Scientist: The target is pimeloyl-ACP methyl ester carboxylesterase from Pseudomonadota: MKTHHSPMPSGSSGIVSTLPVARPVAGLAGFEHKFATVDGLRLHYVTGGNPQGDVVVLLAGFPESWFAWRKVMGLLAKTYRVVAPDLPGQGDSDRPMDGYDTQTLASHVHGLLQQLGITRYCLAAHDIGA

The starting nanobody, numbered sequentially along its chain, is: QVQLQESGGGLVQAGGSLRLSCAASGRTISDLVIGWFRQAPGKEREFVATIIPILGVTYYTDSVKGRFTISRDNAKNTVYLQMNSLKPDDTAVYYCAAVDVLDAEGLDPSDYDYWGQGTQVTVSS

Modelled complex:
Amino acid sequence: MKTHHSPMPSGSSGIVSTLPVARPVAGLAGFEHKFATVDGLRLHYVTGGNPQGDVVVLLAGFPESWFAWRKVMGLLAKTYRVVAPDLPGQGDSDRPMDGYDTQTLASHVHGLLQQLGITRYCLAAHDIGA
Amino acid sequence: QVQLQESGGGLVQAGGSLRLSCAASGRTISDLVIGWFRQAPGKEREFVATIIPILGVTYYTDSVKGRFTISRDNAKNTVYLQMNSLKPDDTAVYYCAAVDVLDAEGLDPSDYDYWGQGTQVTVSS
Repeated sequence: MKTHHSPMPSGSSGIVSTLPVARPVAGLAGFEHKFATVDGLRLHYVTGGNPQGDVVVLLAGFPESWFAWRKVMGLLAKTYRVVAPDLPGQGDSDRPMDGYDTQTLASHVHGLLQQLGITRYCLAAHDIGA
Repeated sequence: QVQLQESGGGLVQAGGSLRLSCAASGRTISDLVIGWFRQAPGKEREFVATIIPILGVTYYTDSVKGRFTISRDNAKNTVYLQMNSLKPDDTAVYYCAAVDVLDAEGLDPSDYDYWGQGTQVTVSS
């Protein structure tokens, strides 16, 4: 008679996939704070607007966050489905030790959009600081 | 400091067309939300059209939809209002206004920080 234990994952170093529950954005009707795990990183993003609209993705430059867009998001929301992620190192997203080159940051944004099922979108970027 | 200068106003017959220009200086229009407002005699200044530069998003007041088109030329740092099928009710002083894109909250005159001097449009019946 054989008994087997389910193997426990070894080396659970904070990569557990429990994510904060979506919460309304205070003062911005129809928008929520959400989280996703992308390439082993926890990324925060704000989303809302017209669920039937074309998707617009708003990227802020460092040291800003999604918060830079908070005012204009209301104007866009009537027409667009809006997604405003915090890049790694911004706002409520993870802050890895490296991977801040443009190509790696772009791959994380792509991974997030893929996870959200977004295959067509318009990208708007405010200046990423020097 | 942003300066805005409107041009292209004038007298036109009903059914005609006119193109207004708003030349900006001091800042690139790629950083500004720019809109057109108008004020007829005895009336308050009202929203006509606006363009958000980052995505090219446009908004129009209902009475001008399908007749007016707002556009931009970044190389000339200029925003245009193409006005077709003009009606006597379109008679007004037309103003160009601007605000930093990150400060843009609404479409009311109070939402804009910079204003031009205005250009008269008169549509005769």

All structures and outcomes here are computed predictions rather than measurements.

The first round makes the binder replacement D103Y. Is predicted binding stronger or weaker?

Colleague: Much weaker. D103, in the binder's CDR3 loop, forms a salt bridge with target K71. Tyrosine removes the charge and adds a bulky ring. Either could matter, but the variant has no reliable pose to show which.

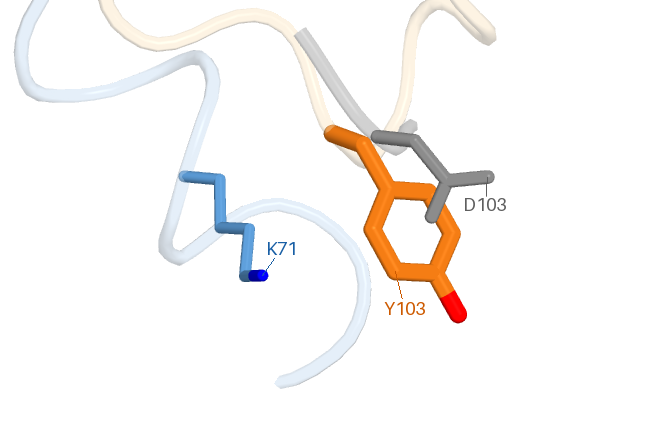
Binder D103Y beside target K71, with the old side chain gray, the new one orange and target residues blue. Each close-up shows one of several predicted models, with close polar atoms joined by dashes; the text counts only contacts that most of the models share.

Scientist: Tell me if D31R, V33T, L55I and E105D together compromise binding.

Colleague: Yes, severely, according to the prediction. In the starting binder, D31 and V33 in CDR1 make no consistent contact, L55 in CDR2 rests against target V56 and C122, and E105 in CDR3 lies against target K71. The variant cannot be placed with confidence, so no single replacement takes the blame.

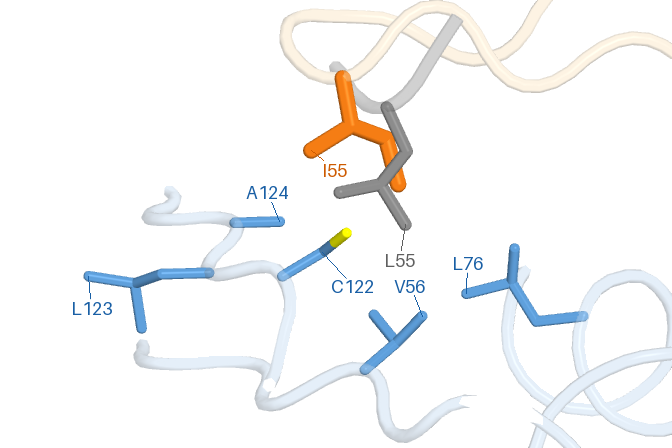
Binder L55I with target V56, L76, C122, L123 and A124.

Scientist: How should G106F rank against the parent sequence, our best design so far?

Colleague: Far below it in predicted binding. Binder G106, in CDR3, only grazes target L75. Phenylalanine may crowd that spot or disfavor a loop shape that glycine allows, though there is no dependable pose to confirm either.

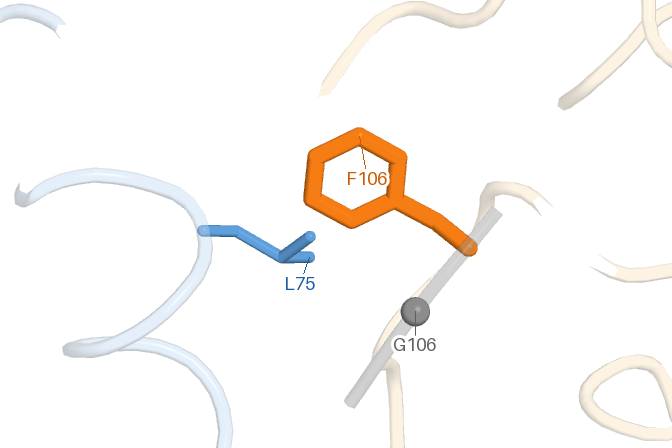
Binder G106F, overlaid on the parent's pose, near target L75.

Scientist: Is G106M worth synthesizing if I want tighter binding?

Colleague: No, it is expected to bind far worse. The light touch on target L75 again gives way to an uncertain pose. Since flexible methionine fails as the rigid ring does, I infer that this position needs glycine's small size or backbone freedom.

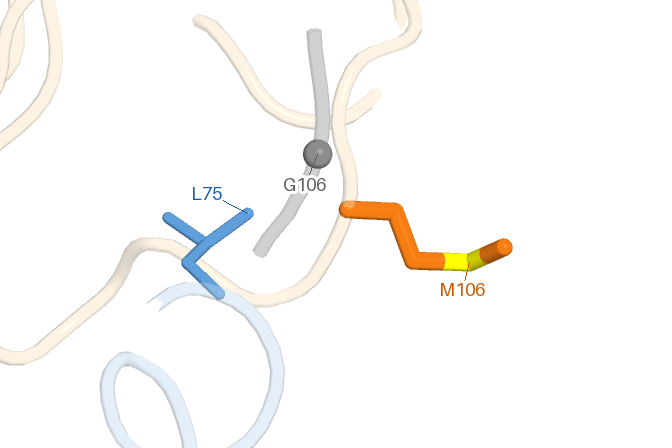
Binder G106M next to target L75.

Scientist: Pick the word for L55P: stronger or weaker?

Colleague: Stronger, as modelled, and it becomes the parent sequence. Leucine packs against target V56 and C122, whereas proline only brushes C122 and L123. The gains come elsewhere. Binder I54 trades target W69 for V56, binder V101 picks up W69, and the backbone of binder G56 hydrogen-bonds to target Y80. Proline restricts the backbone, so it may hold CDR2 in a shape that favors these contacts.

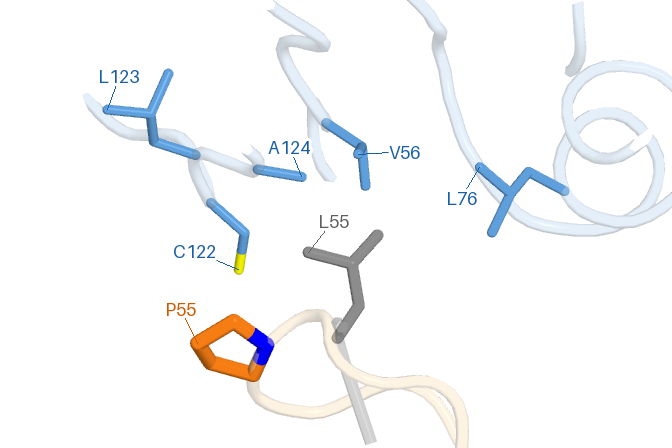
Binder L55P among target V56, L76, C122, L123 and A124.

Scientist: Does combining P55L, V101W, D103V and L107I compromise binding?

Colleague: Yes, the predicted loss is large. Besides undoing the proline, this round alters three CDR3 contacts: binder V101 on target W69, D103 paired with target K71, and L107 on target L75. No trustworthy pose emerges, and the effects cannot be separated.

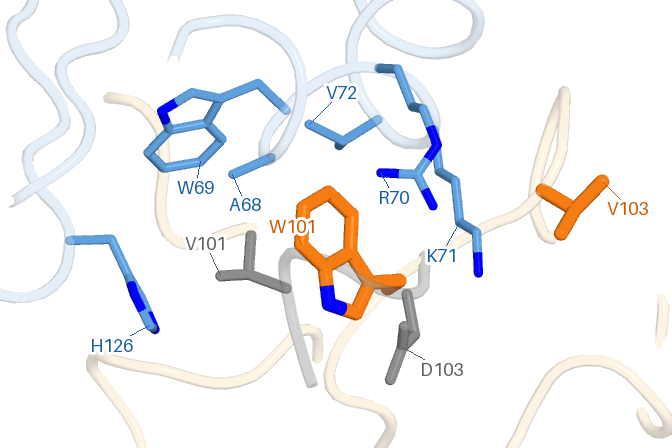
Binder V101W and D103V, overlaid on the parent's pose, with target A68, W69, K71, V72 and H126.

Scientist: Where does the variant with V101I, L102F and D103N rank?

Colleague: Above the parent sequence in predicted binding, so all three carry forward. Binder I101 keeps the contact with target W69, and F102 keeps those with target A68, W69 and H126. The larger hydrophobic side chains may fit this aromatic patch more fully, though neither is tested alone. Binder N103 hydrogen-bonds to target K71, so the salt bridge is dispensable in this combination.

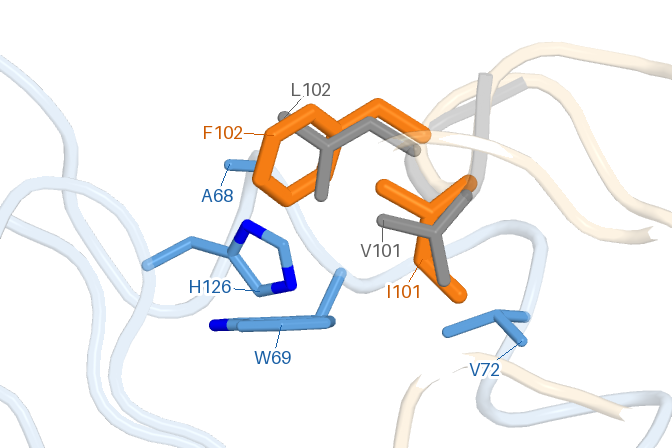
Binder L102F and V101I against target A68, W69, V72 and H126.

Scientist: Would P55L alone now be worth making for tighter binding?

Colleague: Probably not; computed binding is about the same, and proline stays. Leucine reaches target V56, L76, C122, L123 and A124, and binder V57 gains target L76. However, binder I54 leaves target V56, and N103 loses its hydrogen bond to target K71. The gains and losses plausibly cancel.

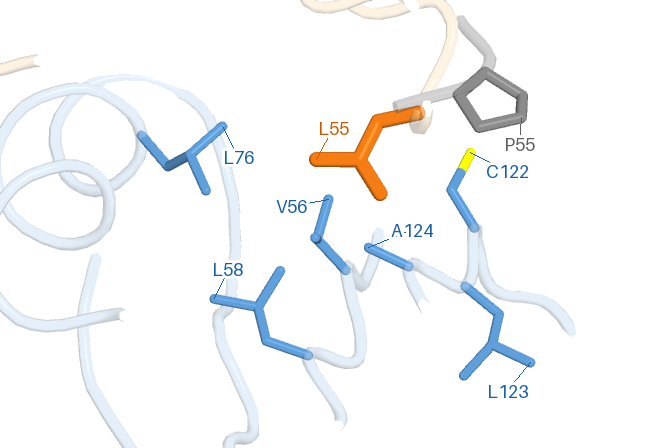
Binder P55L with target V56, L58, L76, C122, L123 and A124.

Scientist: Next come S30G, I54L and G106A. Stronger or weaker?

Colleague: Much weaker, by prediction. Binder position 30, in CDR1, loses its faint contact with target H126. L54 keeps target A124 but lets go of V56, and binder N103 no longer hydrogen-bonds to target K71. A106 skims target L75 just as glycine does. A need for glycine there would fit the earlier rounds, but the other replacements could also be responsible.

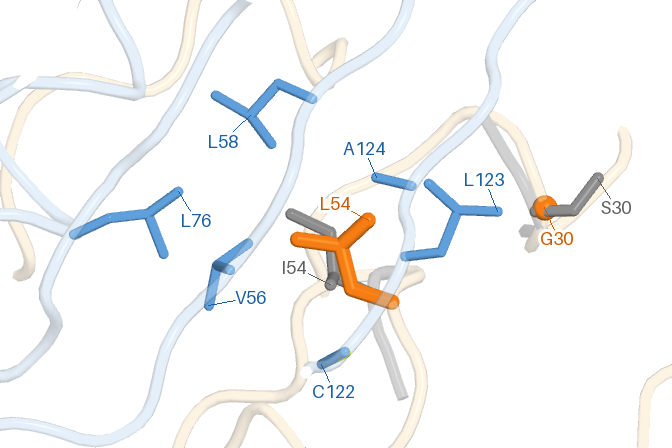
Binder I54L and S30G, shown with target V56, L58, L76, C122, L123 and A124.

Scientist: Tell me whether P53V, P55L, V57I and E105D compromise binding.

Colleague: They don't; they strengthen it in the prediction, giving a new parent sequence. Binder L55 again covers target V56, L76 and C122 through A124. Binder I57 keeps target Y80 and adds L76, which binder I52 also reaches. Binder position 53 still makes no consistent contact, and D105 lies against target K71 as glutamate does. The contacts of binder I54 with target V56 and binder N103 with target K71 suffer as they do with P55L alone.

Since that replacement is neutral by itself, the gain seems to need at least one of its companions. Fuller hydrophobic packing around target L76 is a reasonable guess.

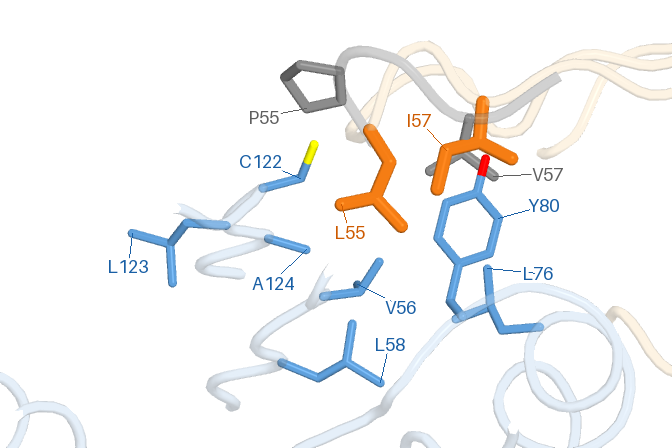
Binder P55L and V57I with target V56, L58, L76, Y80 and C122 through A124.

Scientist: How does L55W rank against that parent sequence?

Colleague: Far below it in modelled binding. Tryptophan keeps target L76 and A124 and reaches L58 and W69, but gives up V56, C122 and L123. Its neighbors suffer too: binder I52 and I57 lose target L76, and binder I54 loses target A124. The ring appears too large to share this surface with the rest of CDR2.

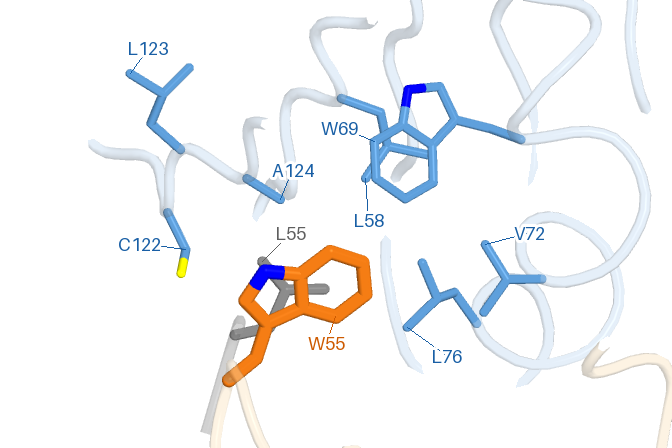
Binder L55W amid target L58, W69, V72, L76 and C122 through A124.

Scientist: Is a variant with I54L, Y59I and F102D worth synthesizing?

Colleague: No, expect far poorer binding. Binder F102 covers target A68, W69 and H126, while aspartate merely grazes K71; a small charged group is probably a poor match for that patch. In CDR2, I59 touches target L75 and L76 but cannot make tyrosine's hydrogen bond to the L75 backbone. Binder position 54 moves from target A124 to H126.

The whole pose shifts as well. Binder L55 exchanges target V56 and L76 for W69, and binder D31 loses a hydrogen bond that it makes to target H126 in the parent. The damage cannot be assigned to one replacement.

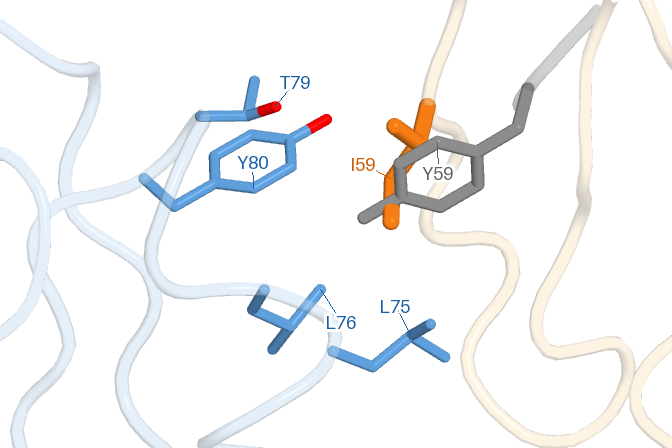
Binder Y59I near target L75, L76, T79 and Y80.

Scientist: Which word fits N103Y, D105N and L107M together, stronger or weaker?

Colleague: Weaker, in the prediction. Binder position 103 still brushes target K71, and 105 still rests on it, though now without a negative charge to complement the lysine. The clearer change is at target L75, which loses packing from binder positions 107 and 59. That may outweigh a new contact between binder I52 and target V72.

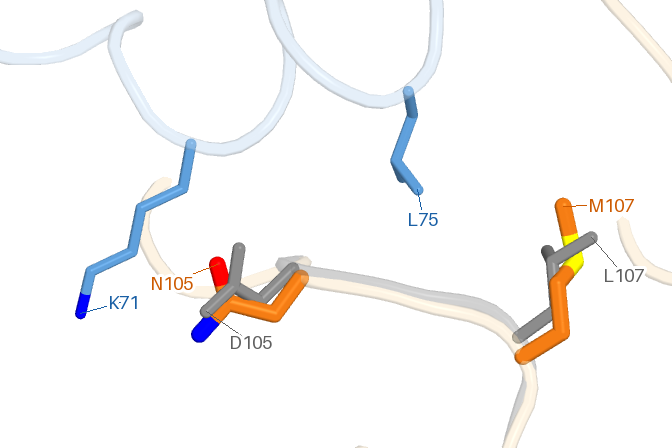
Binder D105N and L107M beside target K71 and L75.

Scientist: Do D31E, I57T and N103S compromise binding?

Colleague: Yes, predicted binding falls sharply. The longer E31 loses aspartate's hydrogen bond to target H126. The smaller, more polar T57 keeps target Y80 but loses L76. S103, like asparagine, hardly meets target K71, so I suspect the first two replacements, although neither is isolated.

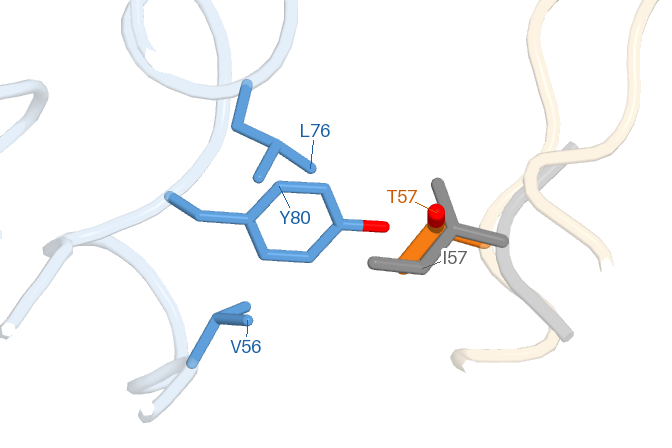
Binder I57T with target V56, L76 and Y80.

Scientist: Where would you rank L55I, Y59Q and N103G together?

Colleague: Far below the parent sequence in computed binding. Of leucine's contacts, I55 retains only target A124, suggesting that branching next to the backbone fits poorly here. Q59 loses both the hydrogen bond and the packing at target L75, while position 103 stays marginal. Binder I54 also loses target A124, L107 loses target L75, and A104 loses its backbone hydrogen bond to target V72. Both loops seem to loosen, with no single cause established.

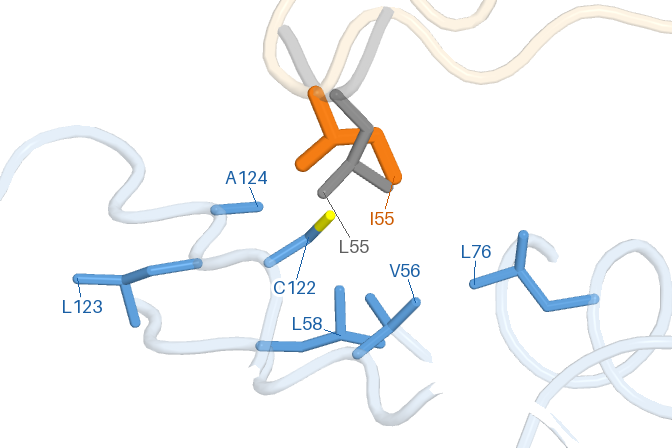
Binder L55I with target V56, L58, L76, C122, L123 and A124.

Scientist: Which design is best overall?

Colleague: The one from round ten, carrying P53V, V57I, V101I, L102F, D103N and E105D, with leucine restored at 55. It is predicted to bind far better than the start, with a confidently modelled interface: QVQLQESGGGLVQAGGSLRLSCAASGRTISDLVIGWFRQAPGKEREFVATIIVILGITYYTDSVKGRFTISRDNAKNTVYLQMNSLKPDDTAVYYCAAVDIFNADGLDPSDYDYWGQGTQVTVSS

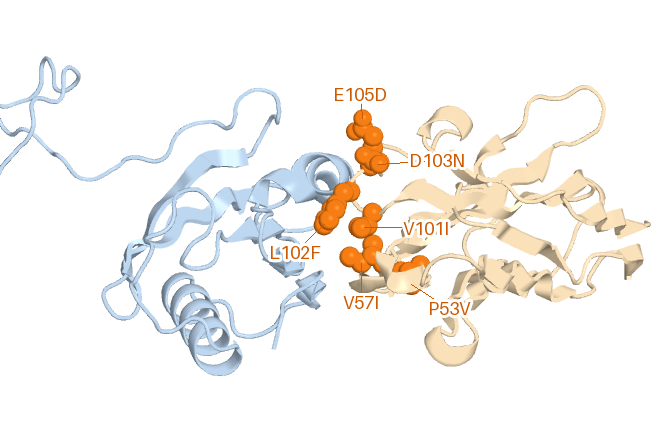
The final complex, with the target pale blue, the binder pale orange and side chains that differ from the start as orange spheres.

Scientist: So what does this target want from a binder?

Colleague: The predictions favor well-fitted hydrophobic side chains in two clusters. In CDR2, binder I52, I54, L55 and I57 cover target L76, Y80 and the strand residues V56 and C122 through A124, with proline a workable alternative at 55. In CDR3, aliphatic I101 and aromatic F102 meet target W69, while L107 rests on target L75.

Hydrogen bonds surround these clusters: binder D31 to target H126, Y59 to the target L75 backbone, and the A104 backbone to that of target V72. Near target K71, the best design has neutral N103 and acidic D105.

The predictions argue against tryptophan at binder position 55, tyrosine at 103 and bulky replacements for G106. Less certainly, because the evidence comes from combined replacements, they discourage leucine at 54, isoleucine at 55, polar residues at 57 or 102, and giving up D31, Y59 or L107.